The target is an antibiotic biosynthesis monooxygenase from Neokomagataea.

Target sequence, whose residues carry no prefix below: MSHAVHVVAIIRVTPERAPELEAELARCLRDTRKEEGSVSYQISKDLEDIGRFTAVEEWASQAAFEAHLKAPHFQALAALSEKLEAKLDIMQLQPLDPAA

Starting antibody Fv, numbered sequentially along its heavy (H:) and light (L:) chains: VH: QVQLQESGPGLVKPSETLSLTCTVSGGSISSAYNSWVRQPPGKGLEWIGYIDDDGSTYYNPSLKSRLTISVDMSKSQFSLTLSSATAADTAVYYCARDGAFIFGDHFAYWGQGTLVTVSS VL: DIVMTQSPLSLPVTPGEPASISCRSSQSLQRGNGLLRLAWYLQKPGQSPQLLIYLASIQLSGVPDRFSGSGSGTDFTLKISRVEAEDVGVYYCMQTLTPPRTFGQGTRLEIK

Predicted complex (target, then binder):
């Protein structure tokens, strides 16, 4: 049985570099939603920290998530993010079960 | 593009302190973890320790009692000192830096390395 | 400390043939269902190490497609589909799950 993968990623960059990162994030968002294993994928701007972006993701399987990390649109984002010295914090999560 | 350059004396006498500095250019020194790695001649790589983006250090336990890593933000440098040097400390010393984006814990940038010989 | 064990330590290869290098860790490099905290480096003669693969299987931009990484848990493999002369050097795996970060002993790849 494949287990869904839940991910939160926090991406931070200096304020002056935020507009360039945002443009690339928007491109990555469009292409990521077309991936076969993407169950849901949203990137949002932090309303109080112009340099912070948060991705909330669900993937059908670990293999789907790993395929995403190899995708050309993710590689393009990673290359720009490295140039901009963006920091990525990524968490793989287990949703809480309210019936427990 | 981030670049790293090691500097320091190539010869250290036994029992004295080995001191090296790494200069970071093309990026902010505080935006990623910076490490020291060494390689004795003809042997493999050994991680020495790192200094993180808030100035906190983590040292390899095998060296911890003799080791200090520090940062000078104004010069964009981080430094290594290893007290009570012995012949076993003879190695090529590299500075290395984590990638800023791709999970931050894989050495994406390396200096060219500098040989330090501990000999009388 | 997590011990990283590579095999083989010496790997002579005929140009154009595939090569495979194994790396084993003394404990799982996966945090929960998370990503595998393993990297592969190549140190060419007279040079600093260079990153090839991170997270066990993700190829760094600019690294030739003939390099691939795989693995799970404690067993990891670096493959070169067709060895070229420029691939000569020492290959290291490194774990980054838990400090101290630790390297394998190295695998010397040579052309024969």
């Amino acid at each position: 049985m494949s287990h869904a993968v839940h991910v939160v990623a926090i991406i931070r960059v200096t304020p002056e570099r935020a507009p360039e990162l945002e443009a690339e994030l928007a491109r990555c968002l469009r292409d990521t939603r077309k991936e076969e294993g993407s169950v849901s994928y949203q990137i949002s701007k932090d309303l109080e920290d112009i340099g912070r972006f948060t991705a909330v993701e669900e993937w059908a399987s670990q293999a789907a998530f790993e395929a995403h990390l190899k995708a050309p649109h993710f590689q393009a984002l990673a290359a720009l993010s490295e140039k901009l010295e963006a920091k990525l914090d990524i968490m793989q999560l287990q949703p809480l079960d309210p019936a427990a | 593009q981030v670049q790293l350059q090691e500097s320091g004396p190539g010869l250290v006498k036994p029992s004295e302190t080995l001191s090296l500095t790494c200069t970071v250019s093309g990026g902010s020194i505080s935006s990623a973890y910076n490490s020291w790695v060494r390689q004795p001649p003809g042997k493999g790589l050994e991680w020495i320790g790192y200094i993180d983006d808030d100035g906190s250090t983590y040292y390899n336990p095998s060296l911890k009692s003799r080791l200090t890593i520090s940062v000078d933000m104004s010069k964009s440098q981080f430094s290594l000192t290893l007290s009570s040097a012995t012949a076993a400390d003879t190695a090529v010393y590299y500075c290395a830096r984590d990638g800023a984006f791709i999970f931050g814990d894989h050495f994406a940038y390396w200096g060219q390395g500098t040989l330090v010989t501990v000999s009388s | 400390d997590i011990v990283m064990t590579q095999s083989p330590l010496s790997l002579p290869v005929t140009p154009g043939e595939p090569a495979s290098i194994s790396c084993r860790s003394s404990q799982s490099l996966q945090r929960g269902n998370g990503l595998l905290r393993l990297a592969w480096y190549l140190q060419k003669p007279g040079q600093s190490p260079q990153l090839l693969i991170y997270l066990a299987s993700i190829q760094l931009s600019g690294v030739p497609d003939r390099f691939s990484g795989s693995g799970s848990g404690t067993d990891f493999t670096l493959k070169i589909s067709r060895v070229e002369a420029e691939d000569v050097g020492v290959y290291y795996c490194m774990q980054t799950l838990t400090p101290p970060r630790t390297f394998g002993q190295g695998t010397r790849l040579e052309i024969k």

All structures and binding effects here are model predictions, and experiments might show something different.

The first mutant changes H:Ser28 to Gly, H:Arg97 to Glu and H:Tyr109 to Glu. The serine makes a backbone hydrogen bond to Glu85, the arginine grazes Glu85, and the tyrosine lies against Glu82 and hydrogen-bonds to it. Is the set positive, negative or null for predicted affinity?

Negative, most likely, and no reliable pose emerges. Two new carboxylates facing two target glutamates suggest repulsion, though the three substitutions cannot be judged separately.

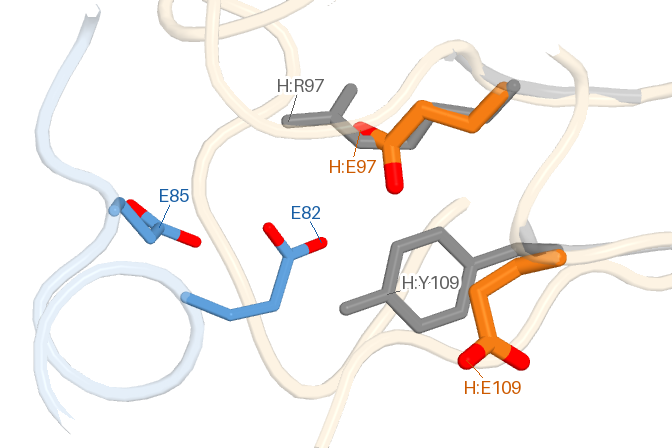
H:Tyr109 to Glu and H:Arg97 to Glu near Glu82 and Glu85, laid onto the earlier pose, with old side chains gray, new ones orange and target residues blue. Throughout, dashed lines are the polar contacts of just the one model drawn; the description keeps to bonds found in a majority of the models.

In CDR-L1, L:Leu35 lightly touches the helix residues Phe65 and Leu69. Does L:Leu35 to Tyr bring stronger predicted binding than the starting design?

No, it weakens, and the model cannot place the antibody confidently. A larger, polar-tipped ring may fit this hydrophobic spot poorly.

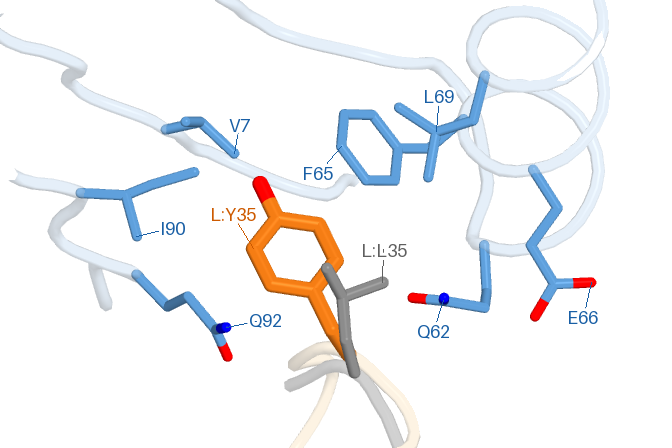
L:Leu35 to Tyr near Phe65, Glu66 and Leu69.

In CDR-H3, take H:Asp98 to Asn, H:Ala100 to Ser and H:Phe103 to Leu together. Only the alanine has steady contacts, resting on Glu85 and bonding to Glu82 through its backbone. Is this mutant a predicted improvement?

No, it is about level, so the starting design stays. Serine repeats the alanine's contacts, asparagine makes no steady ones, and leucine reaches Leu88 and Ile90 without a net gain for the set.

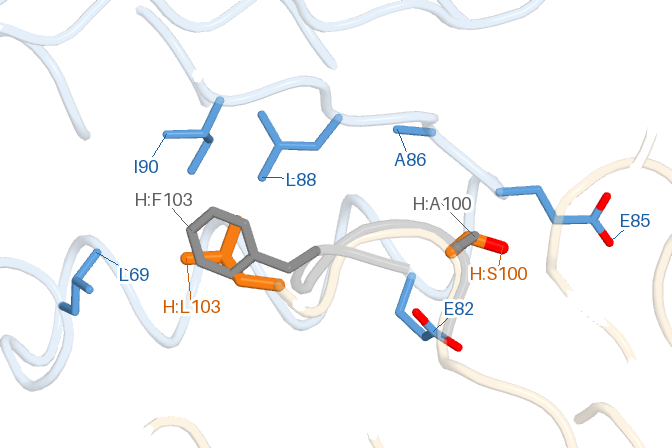
H:Ala100 to Ser and H:Phe103 to Leu near Glu82, Glu85, Leu88 and Ile90.

H:Phe101 sits among Ile11, Phe74, Leu77, Ala78, Ser81 and Leu88, between a helix and the strands, while its backbone bonds to Glu82 and Ala86. Does H:Phe101 to Gly reduce predicted binding?

Yes, it does, and the pose becomes uncertain. Glycine presumably leaves this largely hydrophobic pocket empty and loosens the loop.

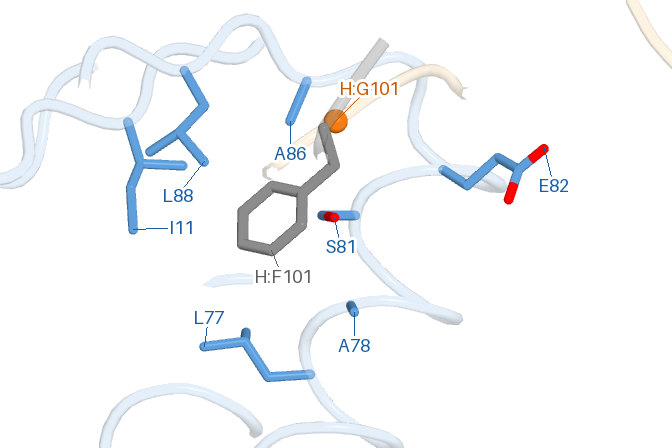
H:Phe101 to Gly near Ile11, Leu77, Ala78 and Leu88.

H:Tyr109 supplies both packing and a hydrogen bond to Glu82. How would you rate H:Tyr109 to Met for predicted affinity?

Negative, most likely, with no dependable pose. Methionine, like the glutamate tried earlier, lacks the ring and the hydroxyl donor that seem to suit Glu82.

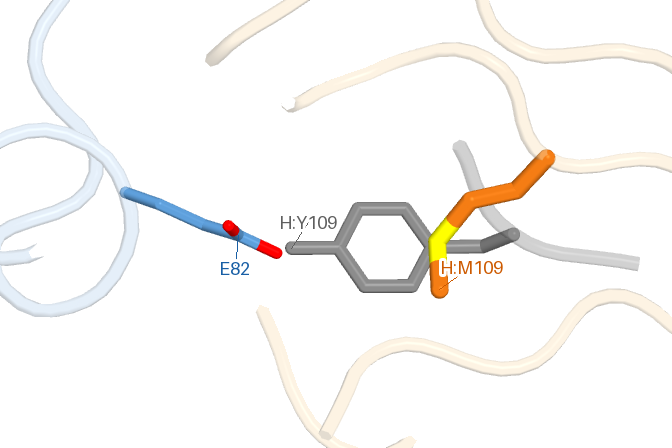
H:Tyr109 to Met beside Glu82.

Now combine H:Ser31 to Ala, H:Ala100 to Ser and L:Gln30 to Arg. H:Ser31 brushes Glu85 and Lys87, H:Ala100 contacts Glu82 and Glu85, and L:Gln30 holds nothing steadily. Does stronger predicted binding result?

Yes, and this becomes the best design so far. H:Ala31 settles against Glu85, H:Ser100 adds hydrogen bonds to Glu82 and the Ala86 backbone, and L:Arg30 forms a salt bridge with Glu66. Any of these could contribute, although H:Ser100 also appeared in a mutant that gained nothing.

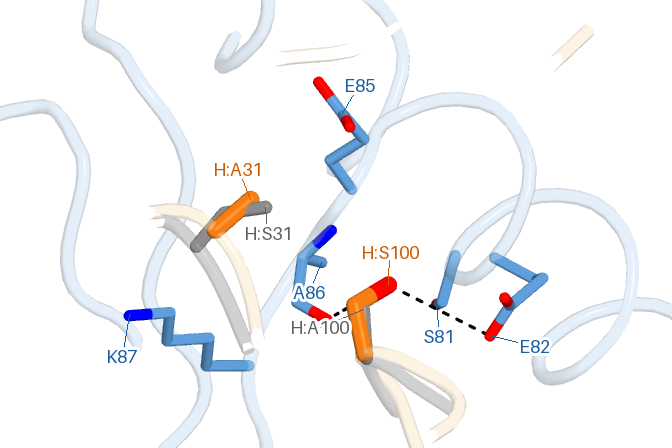
H:Ala100 to Ser and H:Ser31 to Ala near Glu82, Glu85, Ala86 and Lys87.

In this design, H:Phe101 contacts Leu77, Ala78, Ser81 and Leu88 and keeps its backbone bond to Glu82. Is H:Phe101 to Gly a predicted improvement here?

No, it is a large regression, without a trustworthy pose. The added polar contacts apparently cannot make up for an empty pocket.

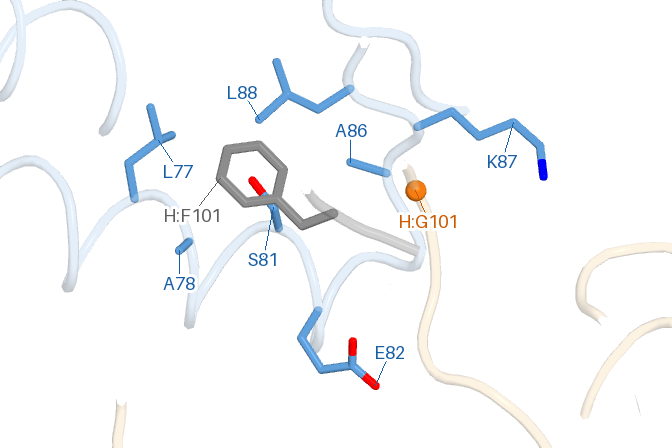
H:Phe101 to Gly near Leu77, Ala78, Ser81 and Leu88.

L:Arg30, in CDR-L1, pairs with the helix residue Glu66. Does L:Arg30 to Asn reduce predicted binding?

Yes, sharply, and the placement is no longer confident. Asparagine is short and neutral, so the arginine's reach and charge probably matter. This supports a role for it in the earlier gain.

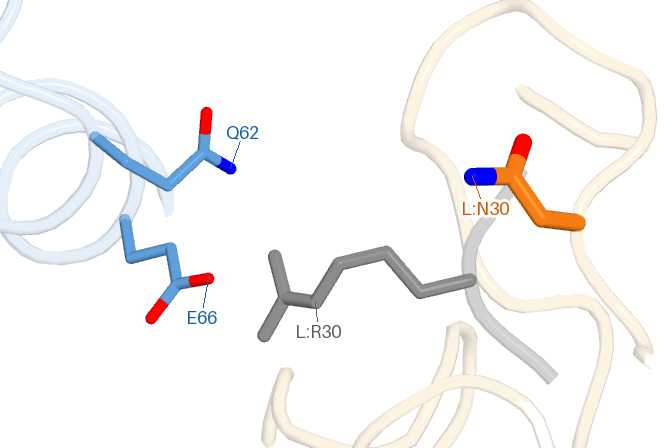
L:Arg30 to Asn near Gln62 and Glu66.

Consider H:Phe101 to Leu, which keeps a hydrophobic side chain where the ring meets Leu77, Ala78, Ser81 and Leu88. Is it positive, negative or null for predicted affinity?

Strongly negative, most likely, and no clear pose is found. Hydrophobicity alone seems insufficient, since leucine lacks the ring's size and flat face.

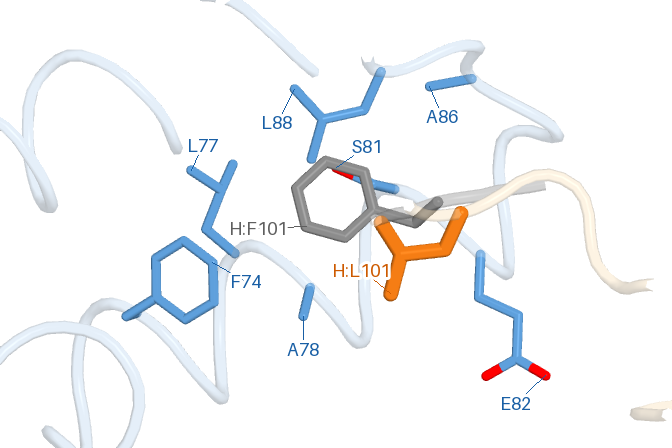
H:Phe101 to Leu near Phe74, Leu77, Ala78 and Leu88.

H:Phe101 to Ile offers the same pocket a side chain that branches next to the backbone. Does it give stronger predicted binding than the best design so far?

No, binding is expected to be far weaker, again with an unresolved pose. Like leucine, isoleucine probably cannot fill the space as the ring does.

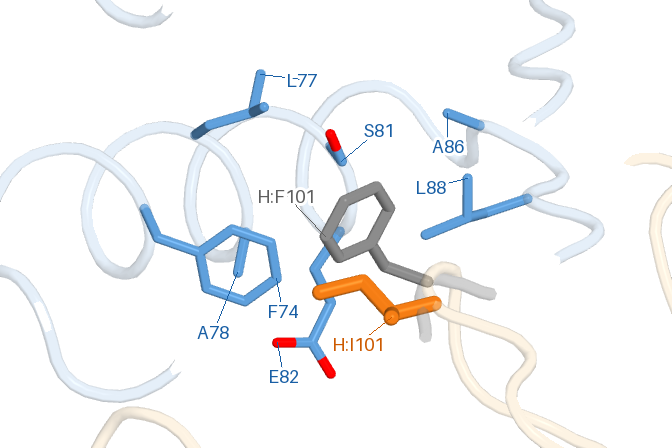
H:Phe101 to Ile near Phe74, Leu77, Ala78 and Leu88.

L:Asn33, in CDR-L1, makes a backbone hydrogen bond to Gln62. Is L:Asn33 to Gly a predicted improvement?

Yes, a large one, and it is carried forward. Glycine only skims Gln62 and Gln92, while the contacts of H:Ser100 with Glu85 and H:Phe101 with Ser81 lapse. The contacts do not explain the gain; perhaps glycine lets the loop turn with less strain.

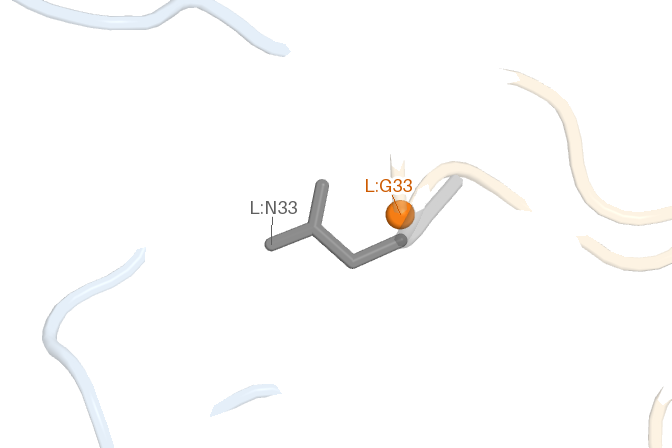
L:Asn33 to Gly, with no target residue close enough to be drawn.

Its neighbor L:Gly34 also just reaches Gln62 and Gln92. Does L:Gly34 to Lys reduce predicted binding?

Yes, it does. Lysine leans on Gln92 and H:Phe101 gains contacts, but the salt bridge from L:Arg30 to Glu66 disappears. A long side chain here may shift the loop that presents the arginine.

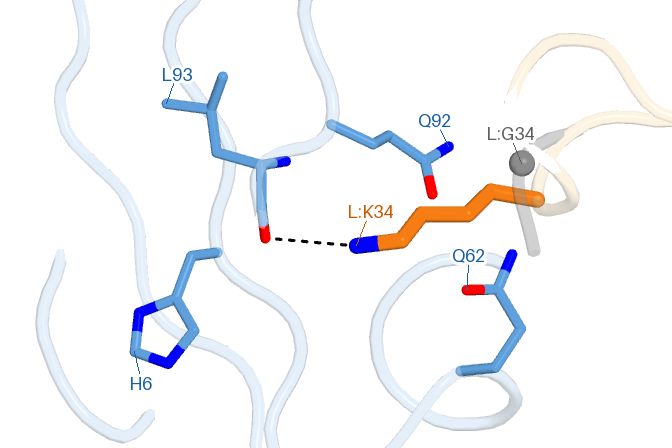
L:Gly34 to Lys near Gln62 and Gln92.

H:Ser100 now hydrogen-bonds to Glu82 and to the backbones of Ala86 and Leu88. How would you rate H:Ser100 to Arg for predicted affinity?

Strongly negative, most likely. Despite the glutamates nearby, arginine merely grazes Leu88. The serine's bonds vanish, as do backbone bonds from H:Ser30 to Lys87 and H:Phe101 to Glu82. The site appears too tight for so long a residue.

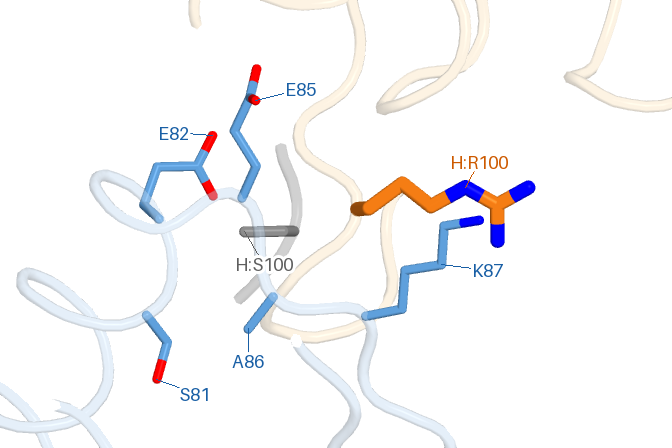
H:Ser100 to Arg near Glu82, Glu85, Ala86 and Lys87.

H:Ser100 to Tyr puts a hydroxyl-bearing ring into that same network. Does it bring stronger predicted binding?

No, it weakens, though less than with arginine. Tyrosine lies against Glu82 and Glu85 and H:Phe101 gains packing, but only the backbone bond to Glu82 survives at position 100. H:Ser28, H:Ser30 and H:Ala31 lose contacts with Glu85 or Lys87, suggesting that the bulk pushes CDR-H1 away.

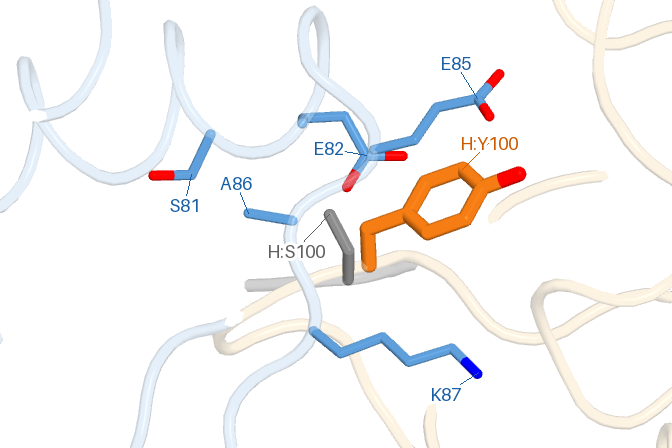
H:Ser100 to Tyr near Glu82, Glu85, Ala86 and Lys87.

In the best design so far, H:Phe101 rests against Phe74 and Ala78, with its backbone bonded to Glu82. Is H:Phe101 to Tyr a predicted improvement?

No, it is a large regression. Tyrosine contacts Ala78 and Ser81 but loses Phe74 and the backbone bond, and H:Ser100 loses a hydrogen bond to Glu82. The pocket probably has neither room nor a partner for the added hydroxyl.

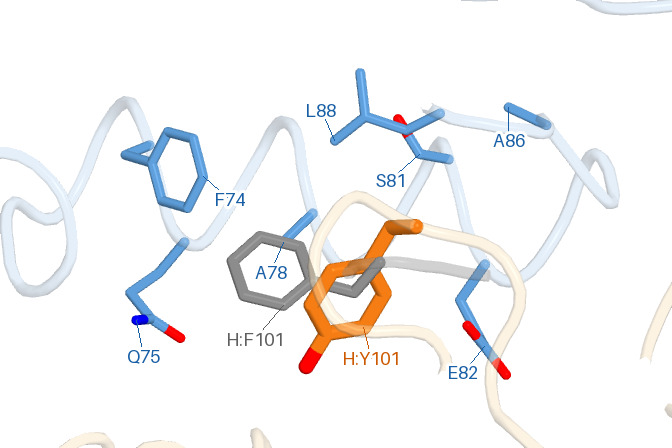
H:Phe101 to Tyr near Phe74, Ala78, Ser81 and Glu82.

H:Gly27, in CDR-H1, makes only glancing contact with Glu85. Does H:Gly27 to Lys reduce predicted binding?

Yes, greatly. Lysine does form a salt bridge with Glu82, bond to its backbone and touch Glu85. However, H:Arg97 loses its salt bridge with Glu85, and H:Ser30 and H:Ser100 lose bonds to Lys87 and Glu82, respectively. The lysine seems to compete with partners already serving this patch.

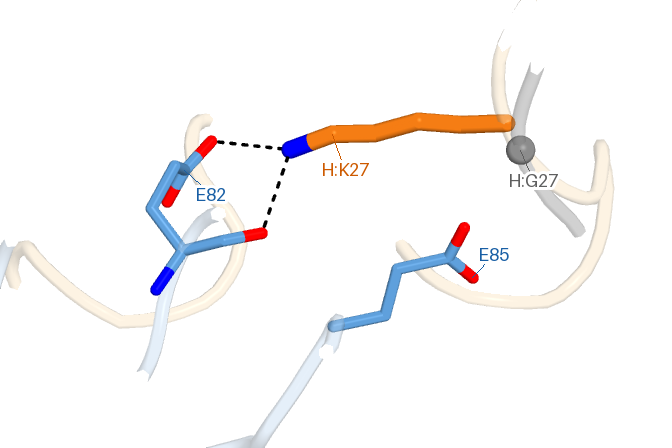
H:Gly27 to Lys near Glu82 and Glu85.

H:Gly104, in CDR-H3, has no steady contact with the target. Is H:Gly104 to Gln positive, negative or null for predicted affinity?

Positive, most likely, and the substitution is kept. Glutamine hydrogen-bonds to the backbone of the strand residue Leu88, H:Phe101 reaches Ile11, and H:Ser100 settles against Glu82 and Glu85. Bonds from H:Ser100 to Glu82 and Ala86 and from H:Ser30 to Lys87 are lost, but the new hold on the strand and deeper packing seem to outweigh them.

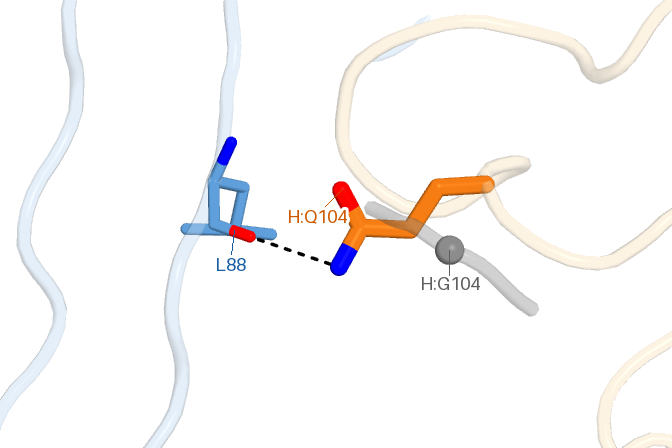
H:Gly104 to Gln beside Leu88.

Take H:Asp53 to Gln, H:Ile102 to Leu and L:Ile58 to Trp together. The aspartate forms a salt bridge with Lys87, H:Ile102 contacts Phe74 and Leu88, and L:Ile58 rests on Leu69 and Lys70. Does stronger predicted binding result?

No, it is much weaker. Leucine and tryptophan keep the same partners, but glutamine touches Lys87 without a charge pair. H:Phe103, H:Tyr109 and L:Tyr54 also lose contacts with Ala78, Glu82 and Gln75, respectively. The missing salt bridge or the tryptophan's bulk could be responsible, but no substitution is isolated.

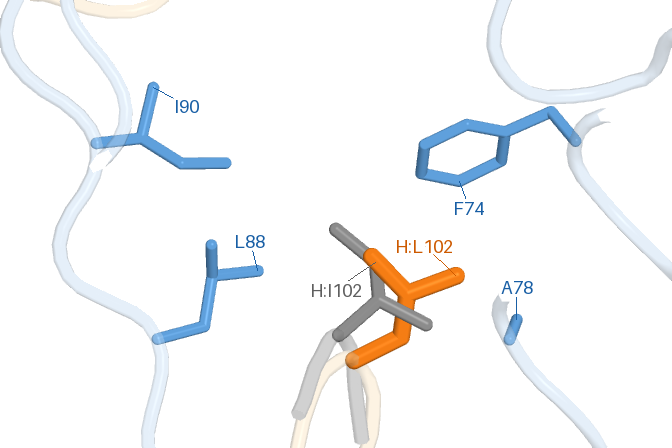
H:Ile102 to Leu near Phe74, Ala78, Leu88 and Ile90.

The best design overall carries H:Ser31 to Ala, H:Ala100 to Ser, H:Gly104 to Gln, L:Gln30 to Arg and L:Asn33 to Gly. It is predicted to bind far better than the start, with a confidently modelled interface.

Its sequence is: VH: QVQLQESGPGLVKPSETLSLTCTVSGGSISAAYNSWVRQPPGKGLEWIGYIDDDGSTYYNPSLKSRLTISVDMSKSQFSLTLSSATAADTAVYYCARDGSFIFQDHFAYWGQGTLVTVSS VL: DIVMTQSPLSLPVTPGEPASISCRSSQSLRRGGGLLRLAWYLQKPGQSPQLLIYLASIQLSGVPDRFSGSGSGTDFTLKISRVEAEDVGVYYCMQTLTPPRTFGQGTRLEIK

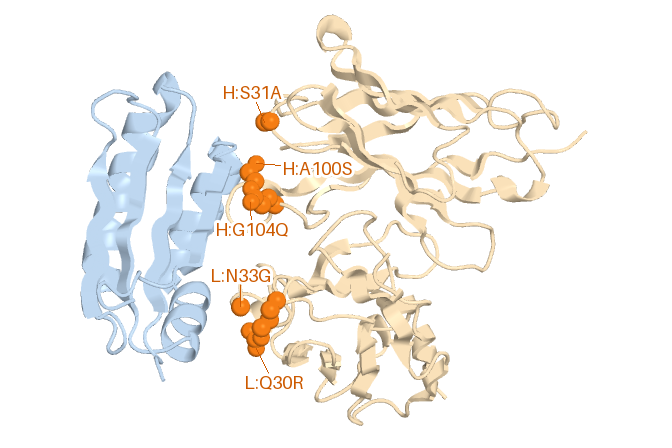
The final complex, with the target pale blue, the binder pale orange and side chains that differ from the start as orange spheres.

Above all, the predictions favor phenylalanine at H:101, in the pocket lined by Ile11, Phe74, Leu77, Ala78 and Leu88; smaller residues and tyrosine all fare worse. H:Ile102 and H:Phe103 extend that packing, L:Leu35 and L:Ile58 cover the helix around Leu69, and L:Tyr54 bonds to Gln75.

Around the pocket, they favor a small residue at H:100, tyrosine at H:109 for Glu82, and glutamine at H:104 for the Leu88 backbone. H:Arg97 pairs with Glu85 and H:Asp53 with Lys87, though neither is tested alone. In CDR-L1, glycines at L:33 and L:34 are preferred, as is arginine at L:30, even though its bridge to Glu66 is not among the final model's steady contacts.

The predictions disfavor bulk at H:100 or L:35, lysine at H:27 or L:34, and probably acidic residues facing Glu82 and Glu85. A new contact, even a salt bridge, is no assurance of better predicted binding when it displaces those already in place.